The target is an Abi-like protein from Bifidobacterium: MEDHNGQVPLWVLANHLSFGQTVWFFQVQSPAVRLAVAESFTGLYADTHDGPRRITIKRLDSIFNRLVFYRNLCAHDERCYCARYDGRANENVYQAIGDLGYLLDKDDYLELFGRFSALVARATSAMPSRRQAILSAMGVRERELADRAEIILRS

The starting design was a 67-residue minibinder: MESDKTRKKSRRFFLKLAKLTGKGAQKNDGDEKQKKKAKKILKKIIKELPEDGDDDDEDLRELRKLL

Backbone model:
Amino acid sequence: MEDHNGQVPLWVLANHLSFGQTVWFFQVQSPAVRLAVAESFTGLYADTHDGPRRITIKRLDSIFNRLVFYRNLCAHDERCYCARYDGRANENVYQAIGDLGYLLDKDDYLELFGRFSALVARATSAMPSRRQAILSAMGVRERELADRAEIILRS
Amino acid sequence: MESDKTRKKSRRFFLKLAKLTGKGAQKNDGDEKQKKKAKKILKKIIKELPEDGDDDDEDLRELRKLL
């Protein structure tokens, strides 16, 4: 089976078979427990970034739902690069890549984003006539990829 | 190896999420049925971890103590 254009973020999650169970375990907890976890991730983010970012229960739930959706598509060898979470146009794989920026150390996220950008470059170079269709399906503007790397570095 | 590095980081994240959630669930003095369910889930998560993991991982050690 060949996984193309969305593989990097989903490959990270797909290497851990219990991810869905762990997310479910978090999501069935009381608000007090879920808040404690969200505050822990807020602290972890602040430990490796120049600016703090509050990670609320609502944001964490949204992030996990999106990541589970894309991870499951990758695990079943579906076309995850063009999928839309909950059928919404603004729910795309690029947003899932952005979500990982809340959860990973800055250096780890820079590495992941670089691999995602390289994957996008390879896919669009392999199929030049489909460049804009591929980018649109993933929710990516090519100029934004370069600008985003600088934004991540400064974050 | 790049893929080994990524796999280790992903495992660490899952263990930390499971640990933080498990600790919170155990501090809840509520329903004993919920505590039993949490323990069962934690056992399943640990059982499904890859065998080539690092046994010295602090989060894994703390998870095992919750059981």

The site was largely helical, with aliphatic and aromatic target residues such as Leu13, Phe19, Phe25 and Phe41 alongside charged ones such as Asp108, Glu111 and Arg115. All structures and outcomes here were computed, and none was measured at the bench. The starting design could not be placed on the target with confidence.

The first step, L20G in the binder's first helix, left a weaker predicted binder, and the start remained the running best. Neither version had a reliable pose to explain this, though glycine generally destabilizes helices.

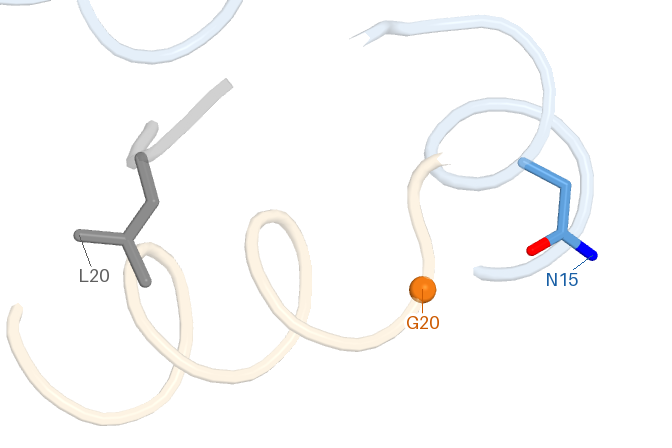
L20G near target Asn15, with the old binder laid onto the new pose, the old side chain gray, the new one orange and target residues blue. These views use one predicted model apiece and draw its polar contacts as dashes; only those that persist from model to model count as bonds in the text.

R11Y with L17M, in the same helix, was expected to come out behind the running best and was dropped. The pose stayed uncertain, so contacts offered no explanation.

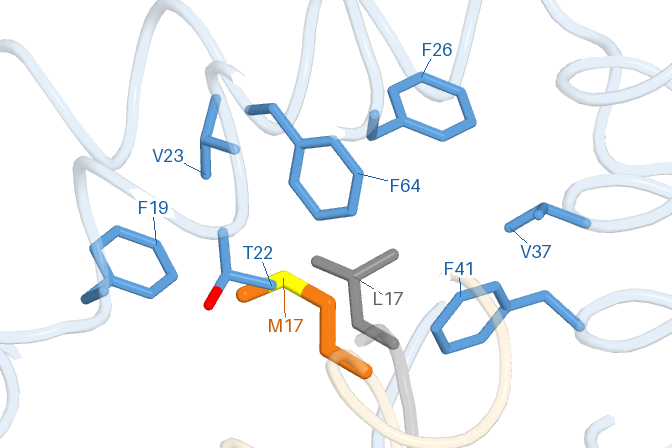
L17M among target residues including Phe19, Phe26, Phe41 and Phe64.

Against the running best, S10Y in the first helix with N28Q in the following loop was predicted to be better, and both were kept. A defined pose emerged. Binder Tyr10 lay against target Val12, Leu13, Leu100 and Leu112 and hydrogen-bonded to the backbone of Pro9, while binder Gln28 met target Val33. Tyrosine offers a broad ring and a hydroxyl at a reach serine lacks, which plausibly suited this patch, but neither change was tried alone.

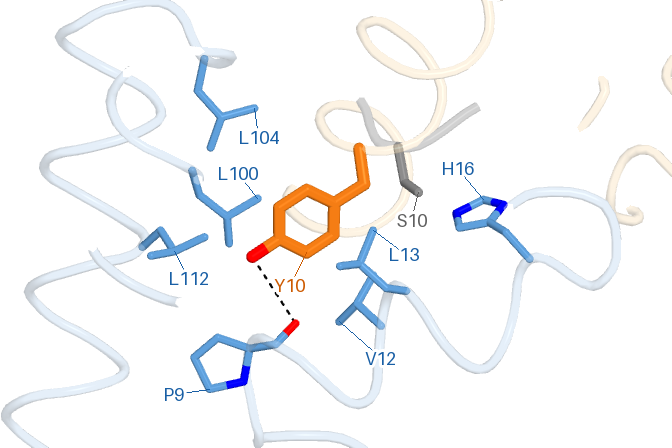
S10Y with target Pro9, Val12, Leu13, Leu100 and Leu112.

K16E with Q34A, one in each of the first two helices, left a far weaker predicted binder and was discarded. Binder Lys16 had rested on target Leu44, and binder Gln34 had grazed target Val28. The pose became unreliable, perhaps through the charge reversal, although the pairing left the cause open.

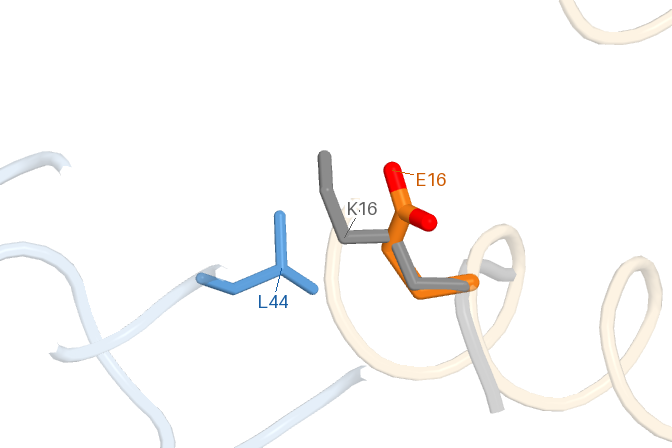
K16E beside target Leu44, laid onto the earlier pose.

R7E with R11K, in the first helix, was expected to finish about level and was not adopted. Binder Arg7 had leaned on target Val12 and His16, which glutamate only brushed. Lysine at 11 lost the arginine's faint touch on His16. These particular contacts apparently mattered little.

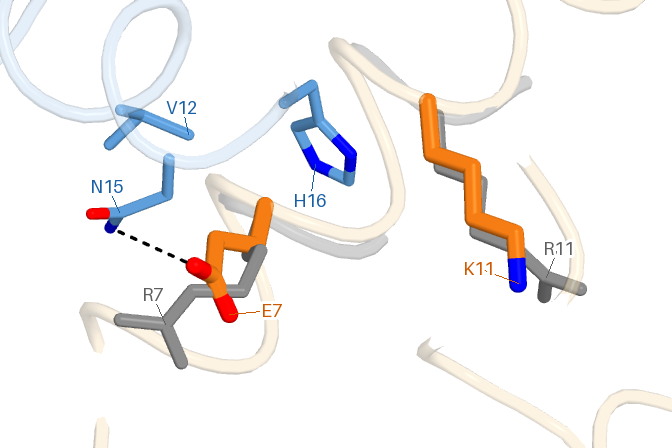
R7E and R11K near target Val12, Asn15 and His16.

K9I, also in the first helix, was predicted to be far better and was carried forward. Binder Lys9 had formed salt bridges with target Asp108 and Glu111. Isoleucine gave these up, stayed against both residues and reached target Leu104. Elsewhere, binder Ile45 gained target Gln21, while binder Phe13 lost target Phe19. Burying a hydrophobic side chain was probably worth more than the ion pairs, whose charges water also stabilizes well.

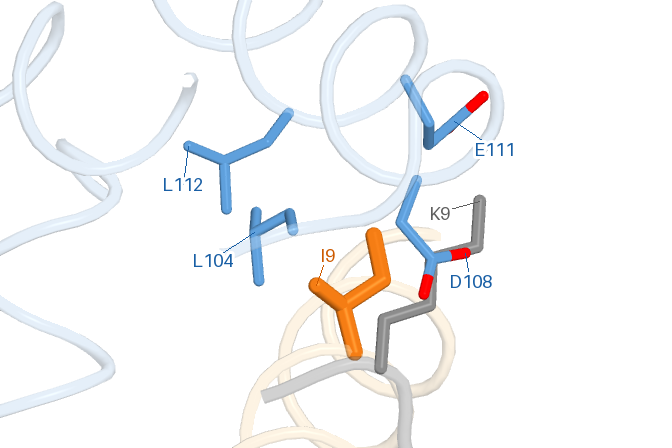
K9I with target Leu104, Asp108, Glu111 and Leu112.

Q28V with L49F, both in loops, left a weaker predicted binder and was set aside. Valine kept the glutamine's contact with target Val33. At binder position 49, leucine's light touch on target Ser18 gave way to phenylalanine against His16. The contacts did not explain the decline.

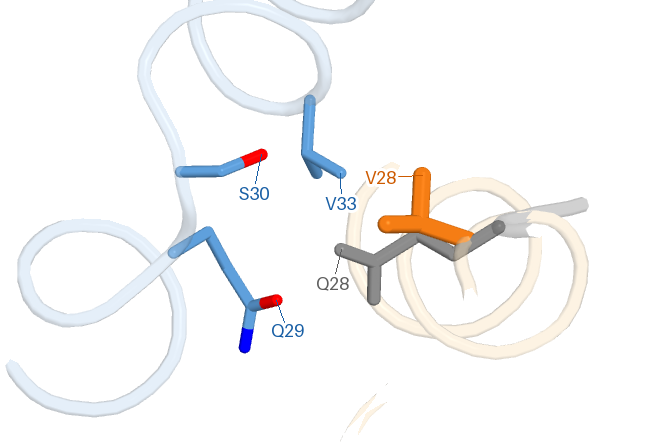
Q28V near target Gln29, Ser30 and Val33.

L42F, in the second helix, was expected to fall behind and was not kept. Both side chains met target Phe25, but binder Ile45 now lost target Gln21 and Phe25. New contacts from binder Lys37, Lys44 and Glu48, to target Trp24, Gln21 and His16 respectively, did not compensate. The larger ring may have shifted the helix out of a closer fit.

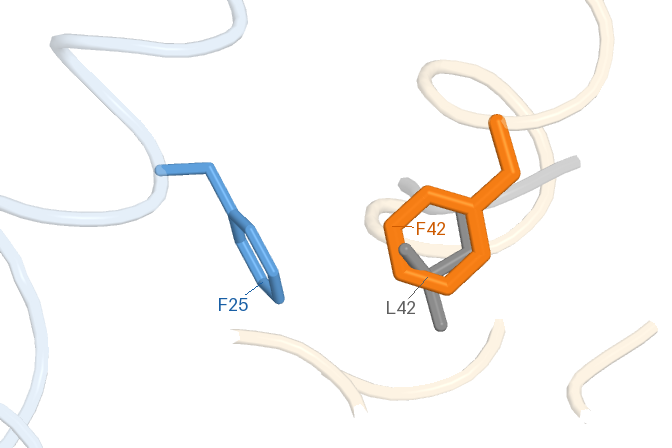
L42F beside target Phe25.

F14I in the first helix with E48K in the second was predicted to be better, and the pair became part of the running best. At binder position 14, isoleucine kept target His16 and Phe19 and exchanged Leu13 for Thr22. Binder Lys48 settled against target Ser18, where glutamate had only skimmed Leu17, Ser18 and Gln21. Binder Phe13 also regained target Phe19. A smaller neighbour may have made room for it, though the credit could not be divided.

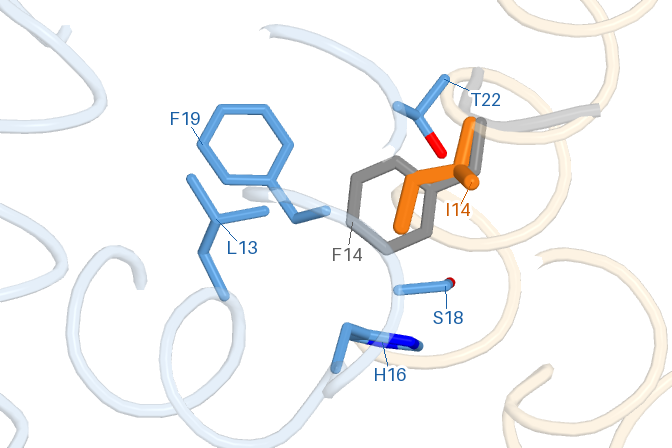
F14I with target Leu13, His16, Ser18, Phe19 and Thr22.

R11H left a far weaker predicted binder and was rejected. Binder Arg11, in the first helix, had scarcely reached target His16, yet with histidine there the pose became uncertain. So slight a contact could not account for the loss.

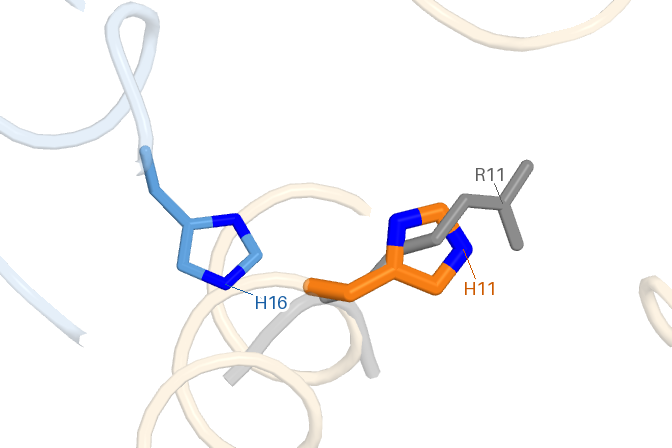
R11H near target His16, laid onto the earlier pose.

Y10W with K16F, in the first helix, was expected to land far behind and was dropped. Binder Tyr10 had fitted among target Pro9, Val12, Leu13, His16, Leu100 and Leu112, and binder Lys16 against target Leu44. No dependable pose remained. Tryptophan is bulkier and lacks the hydroxyl that could bond to the target backbone, but the loss of the lysine may also have been responsible.

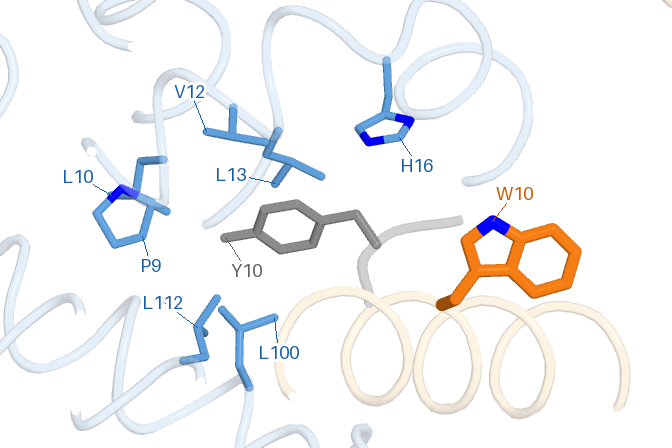
Y10W among target residues including Pro9, Leu13, Leu100 and Leu112, laid onto the earlier pose.

S3E with R11F, again in the first helix, was predicted to be far worse and was discarded. Binder Ser3 had lightly touched target Gly6 and Arg115, and binder Arg11 target His16. The variant could not be placed reliably. The result echoed R11H, without clearing the glutamate.

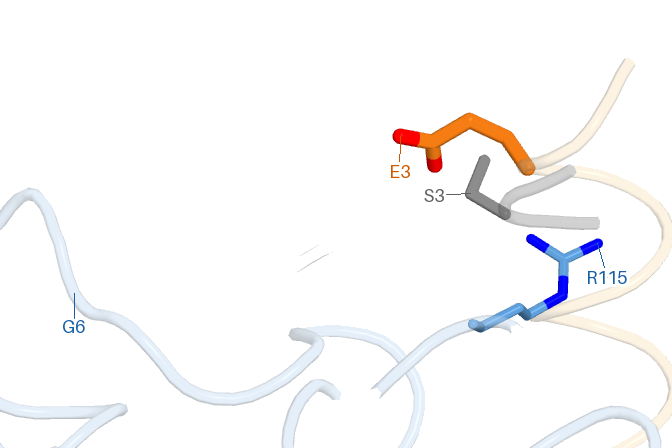
S3E near target Gly6 and Arg115.

T6I in the first helix with L49F in the loop after the second left a far weaker predicted binder, and neither was kept. Binder Thr6 had lain against target Val12 and hydrogen-bonded to Arg115, while binder Leu49 had brushed target Ser18. The pose lost definition. Isoleucine cannot make that side-chain bond, but L49F had already appeared in a losing pair, so either could have contributed.

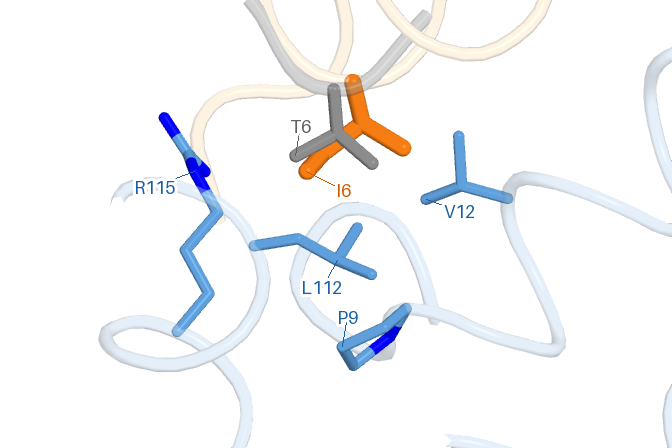
T6I with target Pro9, Val12, Leu112 and Arg115, laid onto the earlier pose.

G24A in the first helix with I41M in the second was expected to come out roughly level, and the running best stood. Alanine firmed up the glycine's marginal contact with target Val33. Methionine kept target Phe25 and traded Trp24 for Val28. Binder Lys16 gained packing with target Phe41, a hydrogen bond to the Leu103 backbone and a salt bridge with Asp105, while binder Phe13 lost target Phe64. Gains and losses seemingly cancelled.

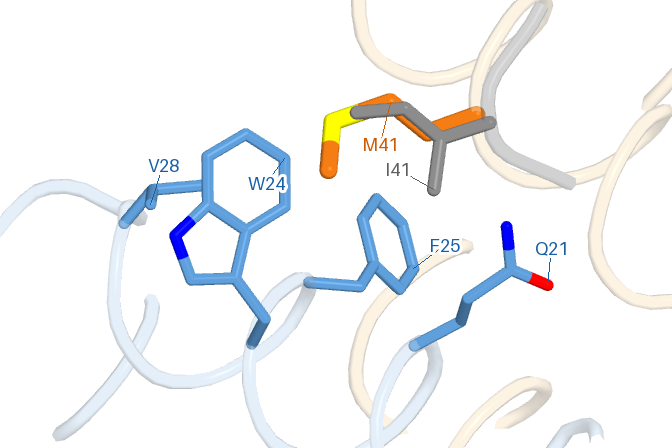
I41M with target Gln21, Trp24, Phe25 and Val28.

R11Q was predicted to be far worse and was not retained. The faint contact between binder Arg11 and target His16 again failed to explain why the pose became uncertain. Only lysine, in an earlier pair, had been tolerated here, suggesting a need for a long, positively charged side chain.

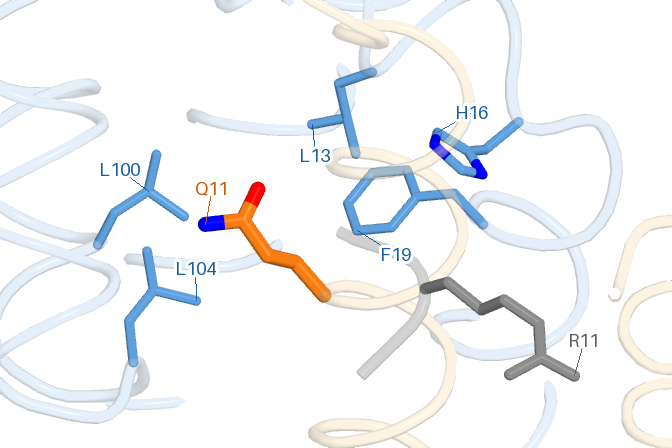
R11Q near target Leu13, His16 and Phe19, laid onto the earlier pose.

T6D left an about equally good predicted binder and was not adopted. Aspartate kept the threonine's contact with target Val12 and replaced its hydrogen bond to Arg115 with a salt bridge. Binder Lys5 and Lys48 gained target Arg115 and Leu17 respectively, but binder Glu2 lost its backbone bond to Arg115, and binder Ile9 lost target Glu111. Either small polar partner appeared to satisfy the arginine.

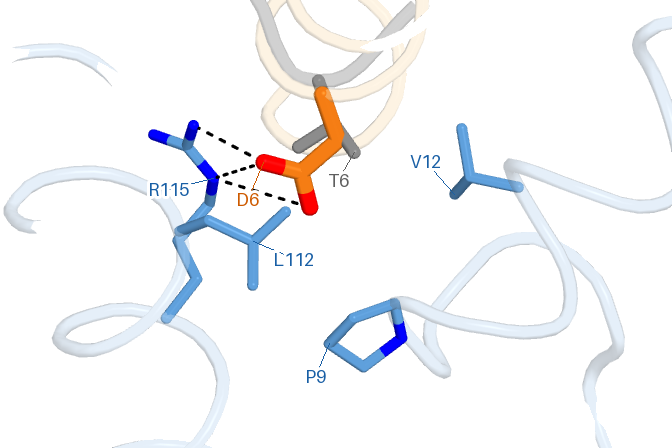
T6D with target Pro9, Val12, Leu112 and Arg115.

E2S with A18N, both in the first helix, was expected to finish far behind and was dropped. Binder Glu2 had rested on target Arg115 and bonded to it through the backbone, while binder Ala18 had sat just within reach of target Thr22 and Phe25. No trustworthy pose survived. Losing a negative charge near the arginine, or crowding a polar amide against the ring, could each have been the cause.

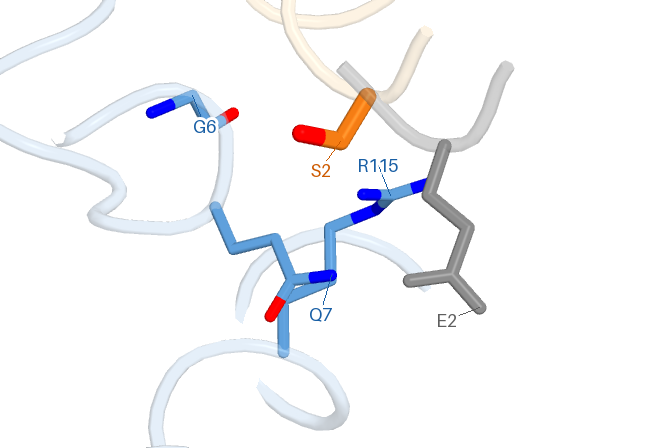
E2S near target Gly6, Gln7 and Arg115, laid onto the earlier pose.

The best design overall carried K9I, S10Y, F14I, N28Q and E48K, had a confidently modelled interface, and was predicted to bind far better than the start: MESDKTRKIYRRFILKLAKLTGKGAQKQDGDEKQKKKAKKILKKIIKKLPEDGDDDDEDLRELRKLL

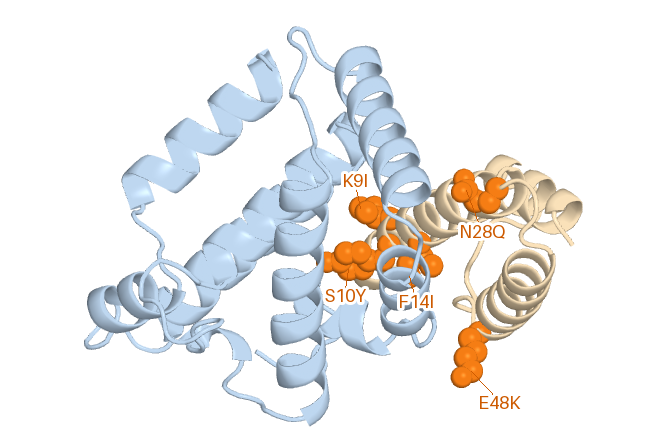
The final complex, with the target pale blue, the binder pale orange and side chains that differ from the start as orange spheres.

The predictions favored a binder whose first helix laid a hydrophobic face along the target. Binder Ile9 reached target Leu104 and was much preferred to a salt-bridging lysine. Binder Tyr10 joined ring packing around target Leu13 and Leu100 with a backbone hydrogen bond. Binder Phe13, Ile14, Leu17 and Leu20 covered the patch around target Phe19, Phe26, Phe41 and Phe64. From the second helix, binder Ala38, Ile41, Leu42 and Ile45 surrounded target Phe25, with leucine preferred to phenylalanine at 42.

At the rim, the predictions favored threonine or aspartate at binder position 6, facing target Arg115, and a long basic residue at 11, for reasons the contacts did not reveal. Binder Arg12 supplied a salt bridge to target Asp108. Changes to avoid were glycine at binder position 20 and histidine or glutamine at 11. The evidence against replacing binder Glu2, Tyr10, Lys16 or Ala18, or placing phenylalanine at 49, was less direct, since it came only from paired changes.